Replacing residues in a nanobody against a YdhG-like domain-containing protein

The target is a YdhG-like domain-containing protein: MAKEKSYEGFTEDERAAMKDRATELKKSARSGTSAKKAETEKQALLDTVAAMPDDDRAIAEALHAIVTKNAPDLAPKTWYGMPAWAKDGQVVLFLKPAGKFKMRYAEVGFSETAQLDDGDIWPTVYAVTTINPAIEKQLTALVKRAAG

The starting nanobody, numbered sequentially along the chain rather than by an antibody scheme, is: QVQLVESGGGSVQAGGSLRLSCAASGKTSNIYVYGWFRQAPGKEREGVAALKVRGGTTYYADSVKGRFTVSLDNAKNTVYLQMNSLKPEDTALYYCAADLQLFPGYLVPEVYAYWGQGTQVTVSA

Predicted starting complex, target first:
């Protein structure tokens, strides 16, 4: 099978992520009303999380609960196949699961739109290997700040 | 909602120049990246140039490096593509695209959410 030239030079994981993004855009364009679009996007996040290996799924479920409780204006969606939470169509934070991306840890990442500025240097990506009450407390504080 | 309208296309002799414009309207404050794409008859749409709004970082296809320049007048919400030293191979329908956020794929058309209708560029030998 001939490869598409537009994807040449990307890793296999990057190509898969871009195909996921293209599918997300196509589904979003078909959803019609804003309410149906939001529900479709939320269900895509839930389905993605349900399919994760146990360690990633535990982190993703906890993070989704934290965002739902503490930053309810952020809308759940998938973004390049990752769980993400967005404000006005812009992702504020996302979860890069360890299994799918073949990493030692999951990453909770915060985009440029997250309100985490603190002087001239601040962290925007956090490695997460497990979930427990102490880590949930840290993530809750970060989510509250990031959402503004 | 973002709307994009291209202009500035036309016919030019090889070696000539054209400047394309793309006026953005709607929720333009949320635009993260603009891209220029092109599609020649019988070929797939391909990335030409892209510009991140914040920081001004630019990306170019190898085939246009040194000849094309993408720029943004953020006050006018208008992105430009200056095309110099044009070749017959640059003949195509040129599209402006935008997205509210990209991860990888600045020159990959399938990951852009908003598109203009295109403007034709024809370069004669």
């Amino acid at each position: 099978m001939a490869k598409e030239k537009s994807y040449e030079g990307f890793t296999e994981d990057e190509r898969a992520a871009m195909k996921d993004r293209a599918t997300e855009l196509k589904k979003s364009a078909r959803s019609g009303t804003s309410a149906k679009k939001a529900e479709t996007e939320k269900q895509a996040l839930l389905d993605t999380v349900a399919a994760m290996p146990d360690d990633d799924r535990a982190i993703a479920e906890a993070l989704h609960a934290i965002v739902t409780k503490n930053a309810p204006d952020l809308a759940p969606k998938t973004w390049y196949g990752m769980p993400a939470w967005a404000k006005d169509g812009q992702v504020v934070l996302f979860l890069k699961p360890a299994g799918k991306f073949k990493m030692r840890y999951a990453e909770v990442g915060f985009s440029e739109t997250a309100q985490l500025d603190d002087g001239d240097i601040w962290p925007t990506v956090y490695a997460v290997t497990t979930i427990n009450p102490a880590i949930e407390k840290q993530l809750t504080a970060l989510v509250k700040r990031a959402a503004g | 909602q973002v709307q994009l309208v291209e202009s500035g296309g036309g016919s030019v002799q090889a070696g000539g120049s054209l400047r394309l414009s793309c006026a953005a309207s709607g929720k333009t404050s949320n635009i993260y990246v603009y891209g220029w794409f092109r599609q020649a008859p019988g070929k797939e749409r391909e990335g030409v140039a892209a510009l991140k709004v914040r920081g001004g970082t630019t990306y170019y296809a190898d085939s246009v490096k040194g000849r094309f320049t993408v720029s943004l007048d953020n006050a006018k919400n208008t992105v430009y593509l200056q095309m110099n030293s044009l070749k017959p191979e640059d003949t195509a329908l040129y599209y402006c695209a935008a997205d509210l956020q990209l991860f990888p794929g600045y020159l990959v058309p399938e990951v852009y959410a908003y598109w203009g209708q295109g403007t034709q560029v024809t370069v004669s030998a």

All structures and binding effects described here are computed predictions, and none is measured.

Problem: What does N30R do in the binder's CDR1?

Solution: Predicted affinity is about the same, so the starting design remains the reference, the best design so far. Position 30 keeps its hydrogen bonds to target Q90 and the backbone of target D88, but arginine rests against D88 instead of Q90. Binder Q101 picks up a contact with Q90, with no evident net benefit.

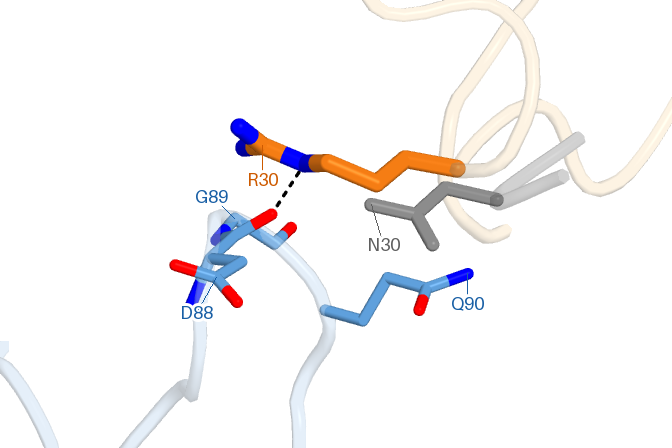
N30R beside target D88, G89 and Q90, with the old side chain gray, the new one orange and target residues blue. Each close-up shows one of several predicted models, with close polar atoms joined by dashes; the description keeps to bonds found in a majority of the models.

Problem: How do V108N and P109T fare together in CDR3?

Solution: The pair brings a large predicted loss. In the reference, binder V108 sits against the hydrophobic target residues Y7, F10 and M18, while P109 has no lasting contact. The candidate cannot be placed reliably on the target, and this comparison cannot separate the effect of a more polar residue at 108 from that of losing proline's rigidity.

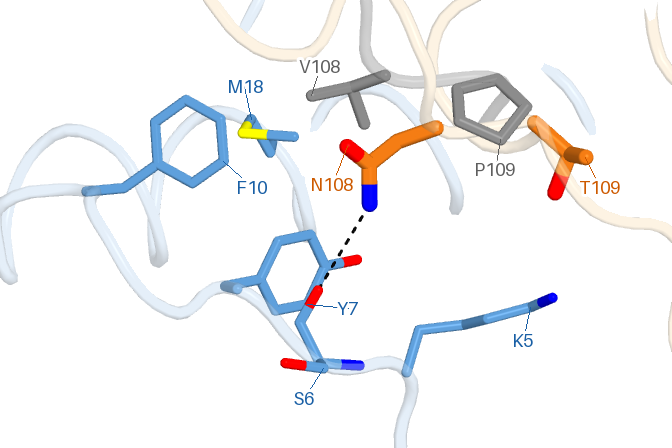
V108N and P109T with target K5, S6, Y7, F10 and M18.

Problem: What happens when CDR3 takes Q101F and V108K?

Solution: This candidate scores far below the reference, and its binding position is uncertain. Binder Q101 normally lies against target W79 and V91 and hydrogen bonds to S111 and the V91 backbone. A phenylalanine side chain cannot make those bonds, and lysine at 108 would bring a charge to a hydrophobic patch. Either or both could be responsible.

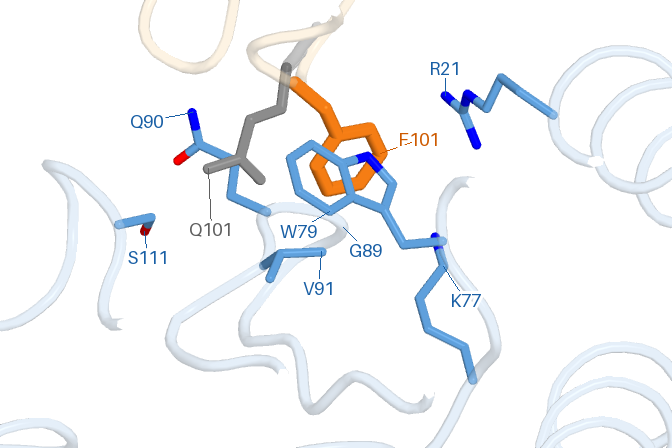
Q101F laid onto the reference's pose, among target residues including W79, Q90, V91 and S111.

Problem: How does the slightly larger side chain of V108L affect CDR3?

Solution: Predicted affinity decreases. Leucine still meets target Y7 and M18, but exchanges valine's contact with F10 for one with S6. Since both side chains are hydrophobic, size or shape is the likelier cause.

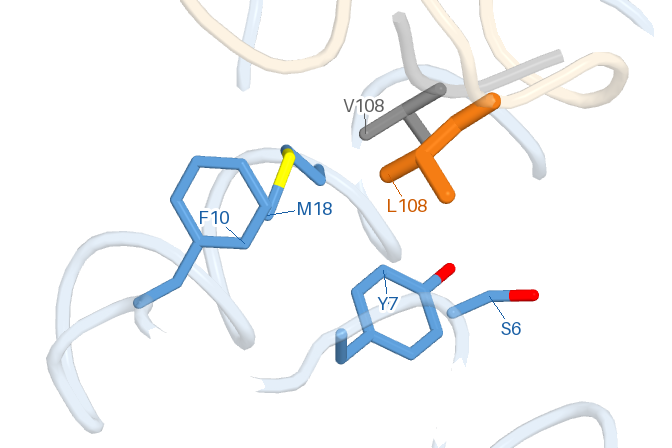
V108L with target S6, Y7, F10 and M18.

Problem: What follows from D99Y and E110W, which turn acidic CDR3 residues aromatic?

Solution: The candidate is predicted to bind far worse, with no dependable model of the complex. Tyrosine cannot keep binder D99's salt bridge to target R21. Tryptophan removes binder E110's negative charge from near the similarly charged target E4, but adds bulk beside target A22. The two effects cannot be told apart here.

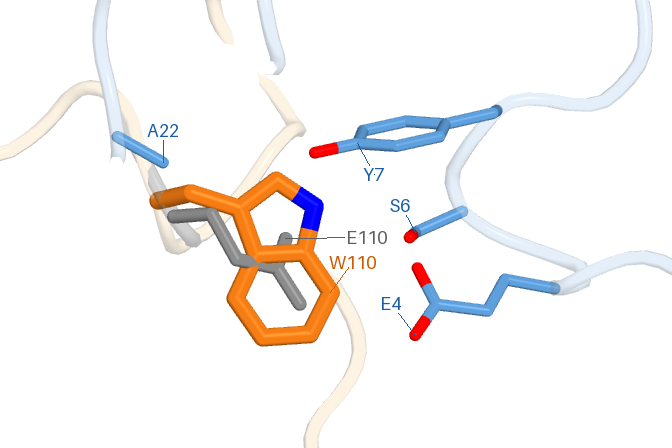
E110W laid onto the reference's pose, with target E4, S6, Y7 and A22.

Problem: Does N30T in CDR1 change the prediction?

Solution: It scores about level with the reference. Threonine retains the hydrogen bond from the binder's backbone to target Q90, but gives up the packing against Q90 and the bond to target D88. Those side-chain contacts appear to contribute little.

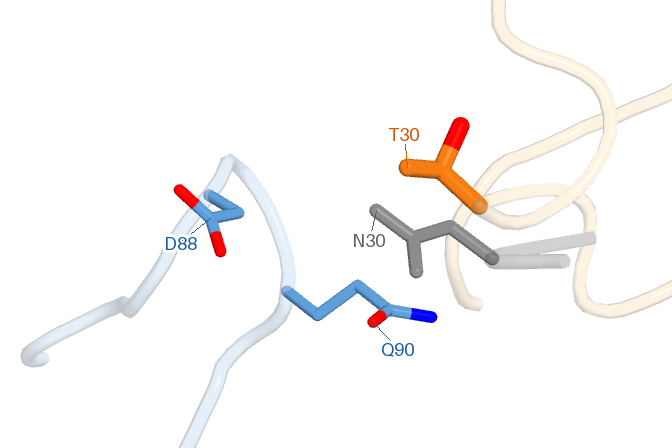
N30T with target D88 and Q90.

Problem: What about a positive charge at the same position, with N30K?

Solution: Predicted binding is essentially unchanged. Lysine forms a salt bridge with target D88 in place of asparagine's bond to its backbone, and keeps the contacts with target Q90. Meanwhile binder Q101 gains contact with Q90, and binder L100 loses target G89. The salt bridge may be worth little because charged groups also interact well with water.

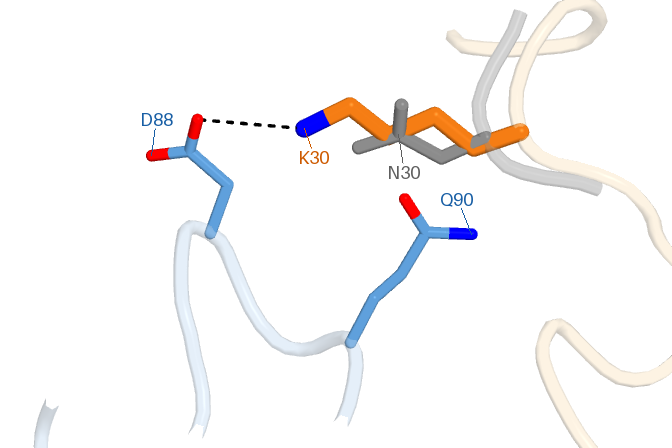
N30K with target D88 and Q90.

Problem: How does CDR3 respond to L102F?

Solution: The result is a predicted loss. Binder L102 only grazes target W79 and Y80, and with phenylalanine the complex has no well-defined arrangement. Aromatic rings can stack, but a larger, stiffer side chain may not fit this part of the loop.

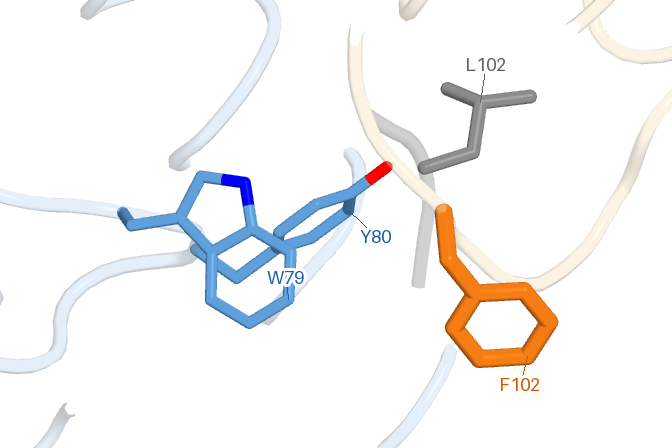
L102F with target W79 and Y80.

Problem: What does V108N do on its own in CDR3?

Solution: Predicted affinity increases, and this candidate becomes the reference. Asparagine lies against target S6 and Y7, whereas valine meets Y7, F10 and M18. The contacts alone do not explain the gain, although a compact polar group may suit the S6 edge of this patch better than valine or leucine.

The earlier V108N and P109T candidate differs from this one only at 109. That points to P109T as the source of its large loss, perhaps through a change in loop shape.

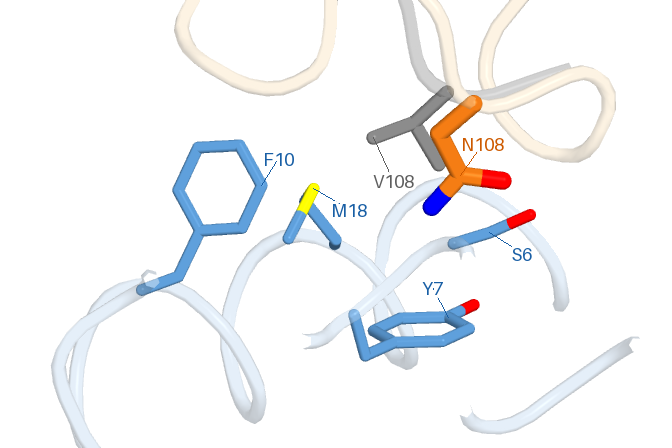
V108N with target S6, Y7, F10 and M18.

Problem: With N108 in place, what comes of F103Y and P104L in CDR3?

Solution: The pair scores above the reference, and both replacements are carried forward. Tyrosine keeps phenylalanine's packing against target W79 and Y80 and its backbone hydrogen bond to Y80. It also reaches target M82 and F94 and hydrogen bonds to K96. At 104, leucine keeps target M18, trades packing against F10 and Y80 for E14, and makes a backbone hydrogen bond to Y80. Broader coverage of this largely hydrophobic surface may help, but neither replacement can be credited alone.

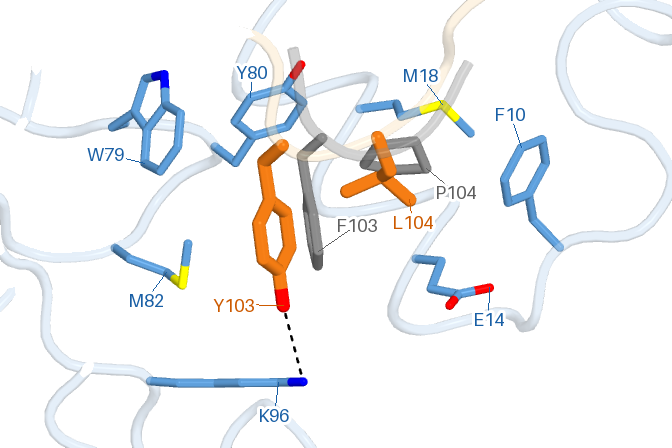
F103Y and P104L with target F10, E14, M18, W79, Y80, M82 and K96.

Problem: What is the effect of G55S in CDR2?

Solution: There is no clear predicted change, and the reference stands. Neither glycine nor serine stays in contact with the target. Binder Q101 loses its contacts with target V91 and S111 in this model, and the contacts do not explain why that costs so little.

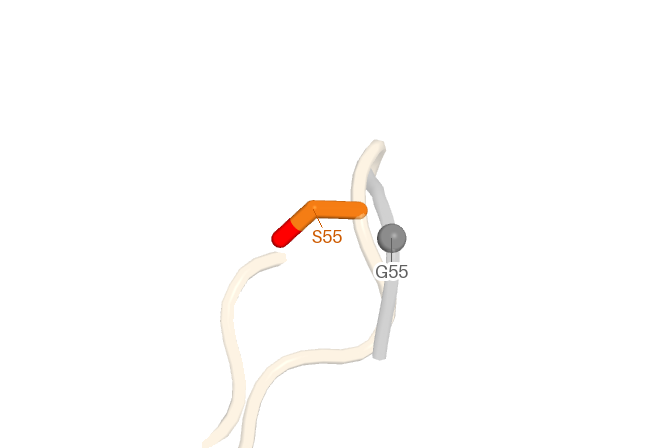
G55S, with no target residue near enough to draw.

Problem: How does P109L fare in CDR3?

Solution: The candidate is predicted to bind worse. Proline just brushes target S6, and leucine makes no lasting contact, although binder E110 now meets target A22. Together with the threonine result, this suggests that proline matters by restricting the backbone and positioning its neighbors.

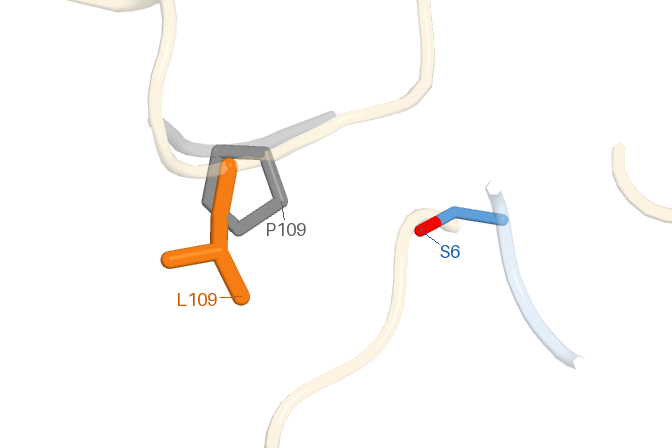
P109L with target S6.

Problem: What happens with D99Y as the only new replacement in CDR3?

Solution: Predicted affinity decreases sharply, and no reliable placement emerges. Binder D99 forms a salt bridge with target R21 in the starting design but is only in marginal contact in the current reference. Its charge may still matter, or tyrosine may be too bulky here. D99Y could therefore account for the earlier loss alongside E110W, though that does not show tryptophan to be harmless.

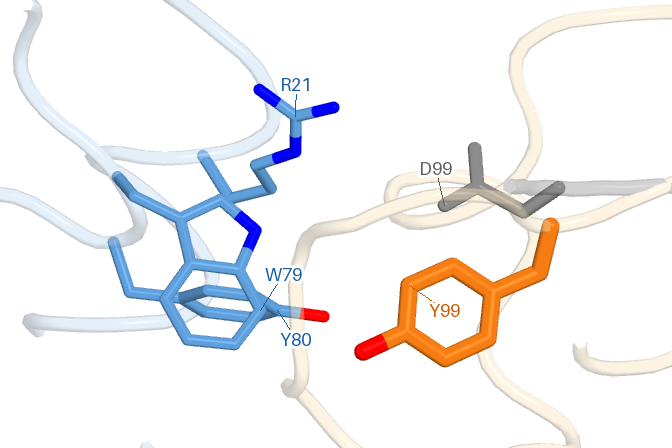
D99Y laid onto the reference's pose, with target R21, W79 and Y80.

Problem: What does N108G do in CDR3?

Solution: It scores below the reference. Asparagine rests against target S6, Y7 and M18 in the current model, while glycine hardly reaches even M18. New contacts from binder Q101 to target Q90 and binder E110 to target A22 do not compensate. Position 108 seems to need a side chain of moderate size, and glycine may also loosen the loop.

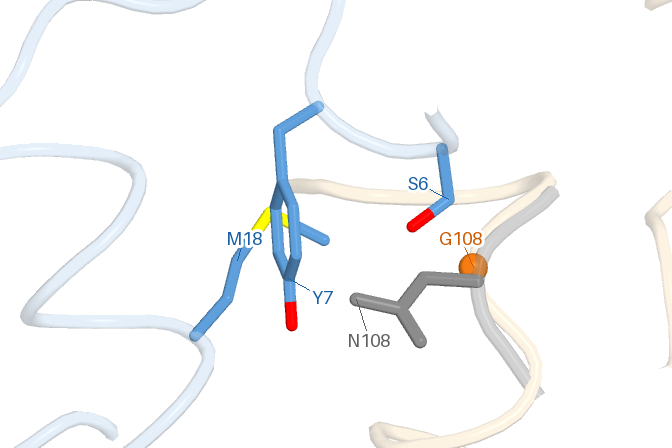
N108G with target S6, Y7 and M18.

Problem: What comes of adding a branched side chain to CDR3 with G105I?

Solution: It brings a large predicted loss. Binder G105 lies at the fringe of target F10 and M18, and with isoleucine the nanobody's position on the target becomes uncertain. A hydrophobic side chain would match those neighbors chemically, but there may be no room for it, or the loop may need a backbone bend that glycine makes more easily.

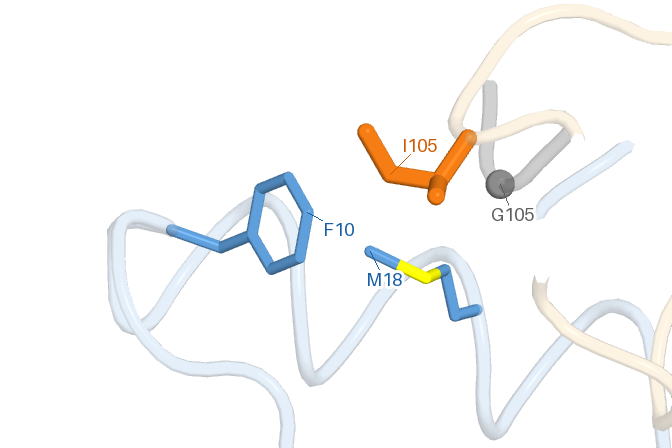
G105I with target F10 and M18.

Problem: How does shortening an acidic CDR3 side chain with E110D turn out?

Solution: Predicted affinity holds roughly steady, so E110 stays. Aspartate keeps the hydrogen bond to target Y7 while its packing shifts from Y7 to A22, and binder V111 gains contact with target Y80. Either length of acid appears acceptable.

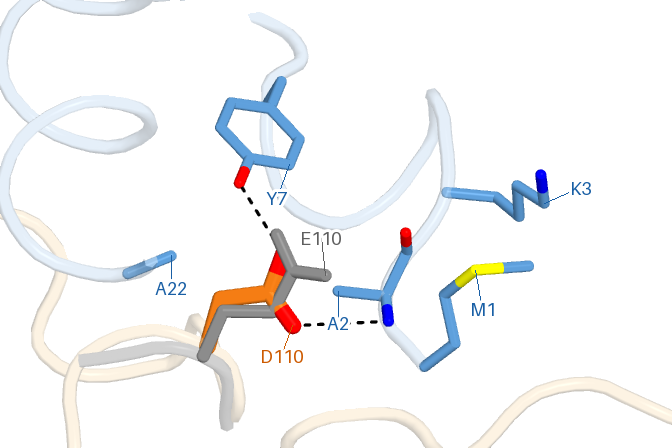
E110D with target M1, A2, K3, Y7 and A22.

Problem: What follows from Y103I, which puts a branched aliphatic side chain in place of a CDR3 ring?

Solution: This is a predicted gain, and the candidate becomes the reference. Isoleucine preserves the packing against target W79 and Y80 and the backbone hydrogen bond to Y80, but gives up tyrosine's contacts with M82, F94 and K96. Binder L100 and Q101 now lie against target Q90. At the same time, the backbones of binder N30 and L100 lose their hydrogen bonds to Q90, and Q101 loses its bond to target S111.

These changes do not readily explain the gain. Isoleucine may let the loop settle more comfortably, and tyrosine's extra reach appears dispensable.

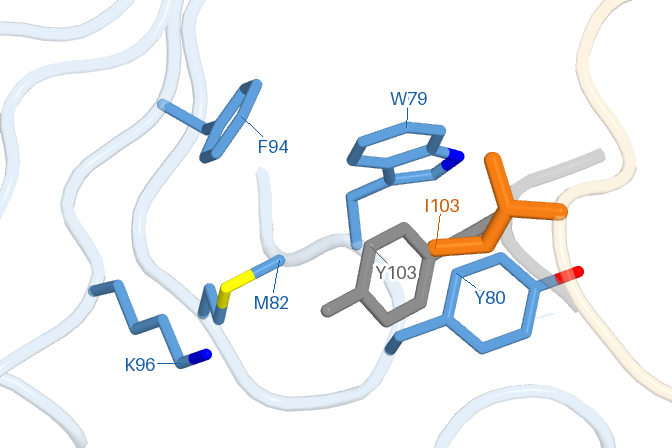
Y103I with target W79, Y80, M82, F94 and K96.

The best design overall carries F103I, P104L and V108N relative to the start. It is predicted to bind far better than the starting nanobody, and its interface is modelled with confidence. Its sequence is: QVQLVESGGGSVQAGGSLRLSCAASGKTSNIYVYGWFRQAPGKEREGVAALKVRGGTTYYADSVKGRFTVSLDNAKNTVYLQMNSLKPEDTALYYCAADLQLILGYLNPEVYAYWGQGTQVTVSA

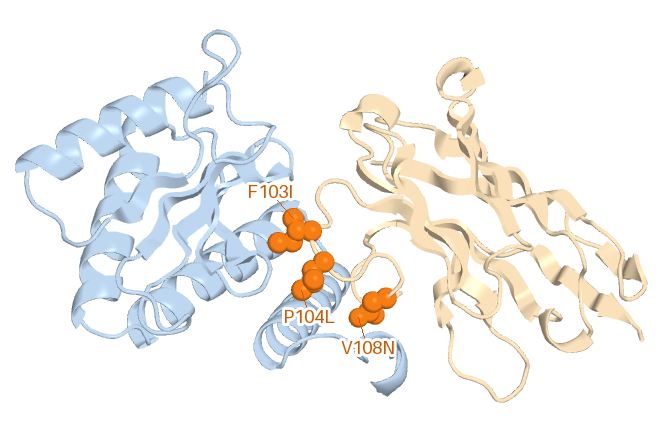
The final complex, with the target pale blue, the binder pale orange and the side chains changed by F103I, P104L and V108N as orange spheres.

For this target, the predictions favor an interface carried mainly by CDR3. They favor a hydrophobic side chain at binder position 103 against target W79 and Y80, with isoleucine ahead of tyrosine. Leucine at 104 covers target F10, E14 and M18, although its own contribution is never isolated. At 108, beside target S6, Y7 and M18, the compact, polar asparagine comes out ahead of valine, leucine and glycine.

Around that core, binder Q101 lies against target W79, Q90 and V91 and hydrogen bonds to the V91 backbone, while binder V111 meets target M18 and R21. Either glutamate or aspartate at binder position 110 can hydrogen bond to target Y7. Outside CDR3, binder E44 and E46 meet target K3 and K5, and binder position 30, next to target Q90, accepts several polar or positive side chains with little predicted effect.

The predictions also favor keeping binder D99, L102, G105 and P109, and avoiding aromatic rings at 99 and 102, bulk at 105 and the loss of proline at 109. They disfavor Q101F together with V108K as well. A residue that hardly contacts the target can still be costly to replace, probably because it helps hold the binding loop in shape.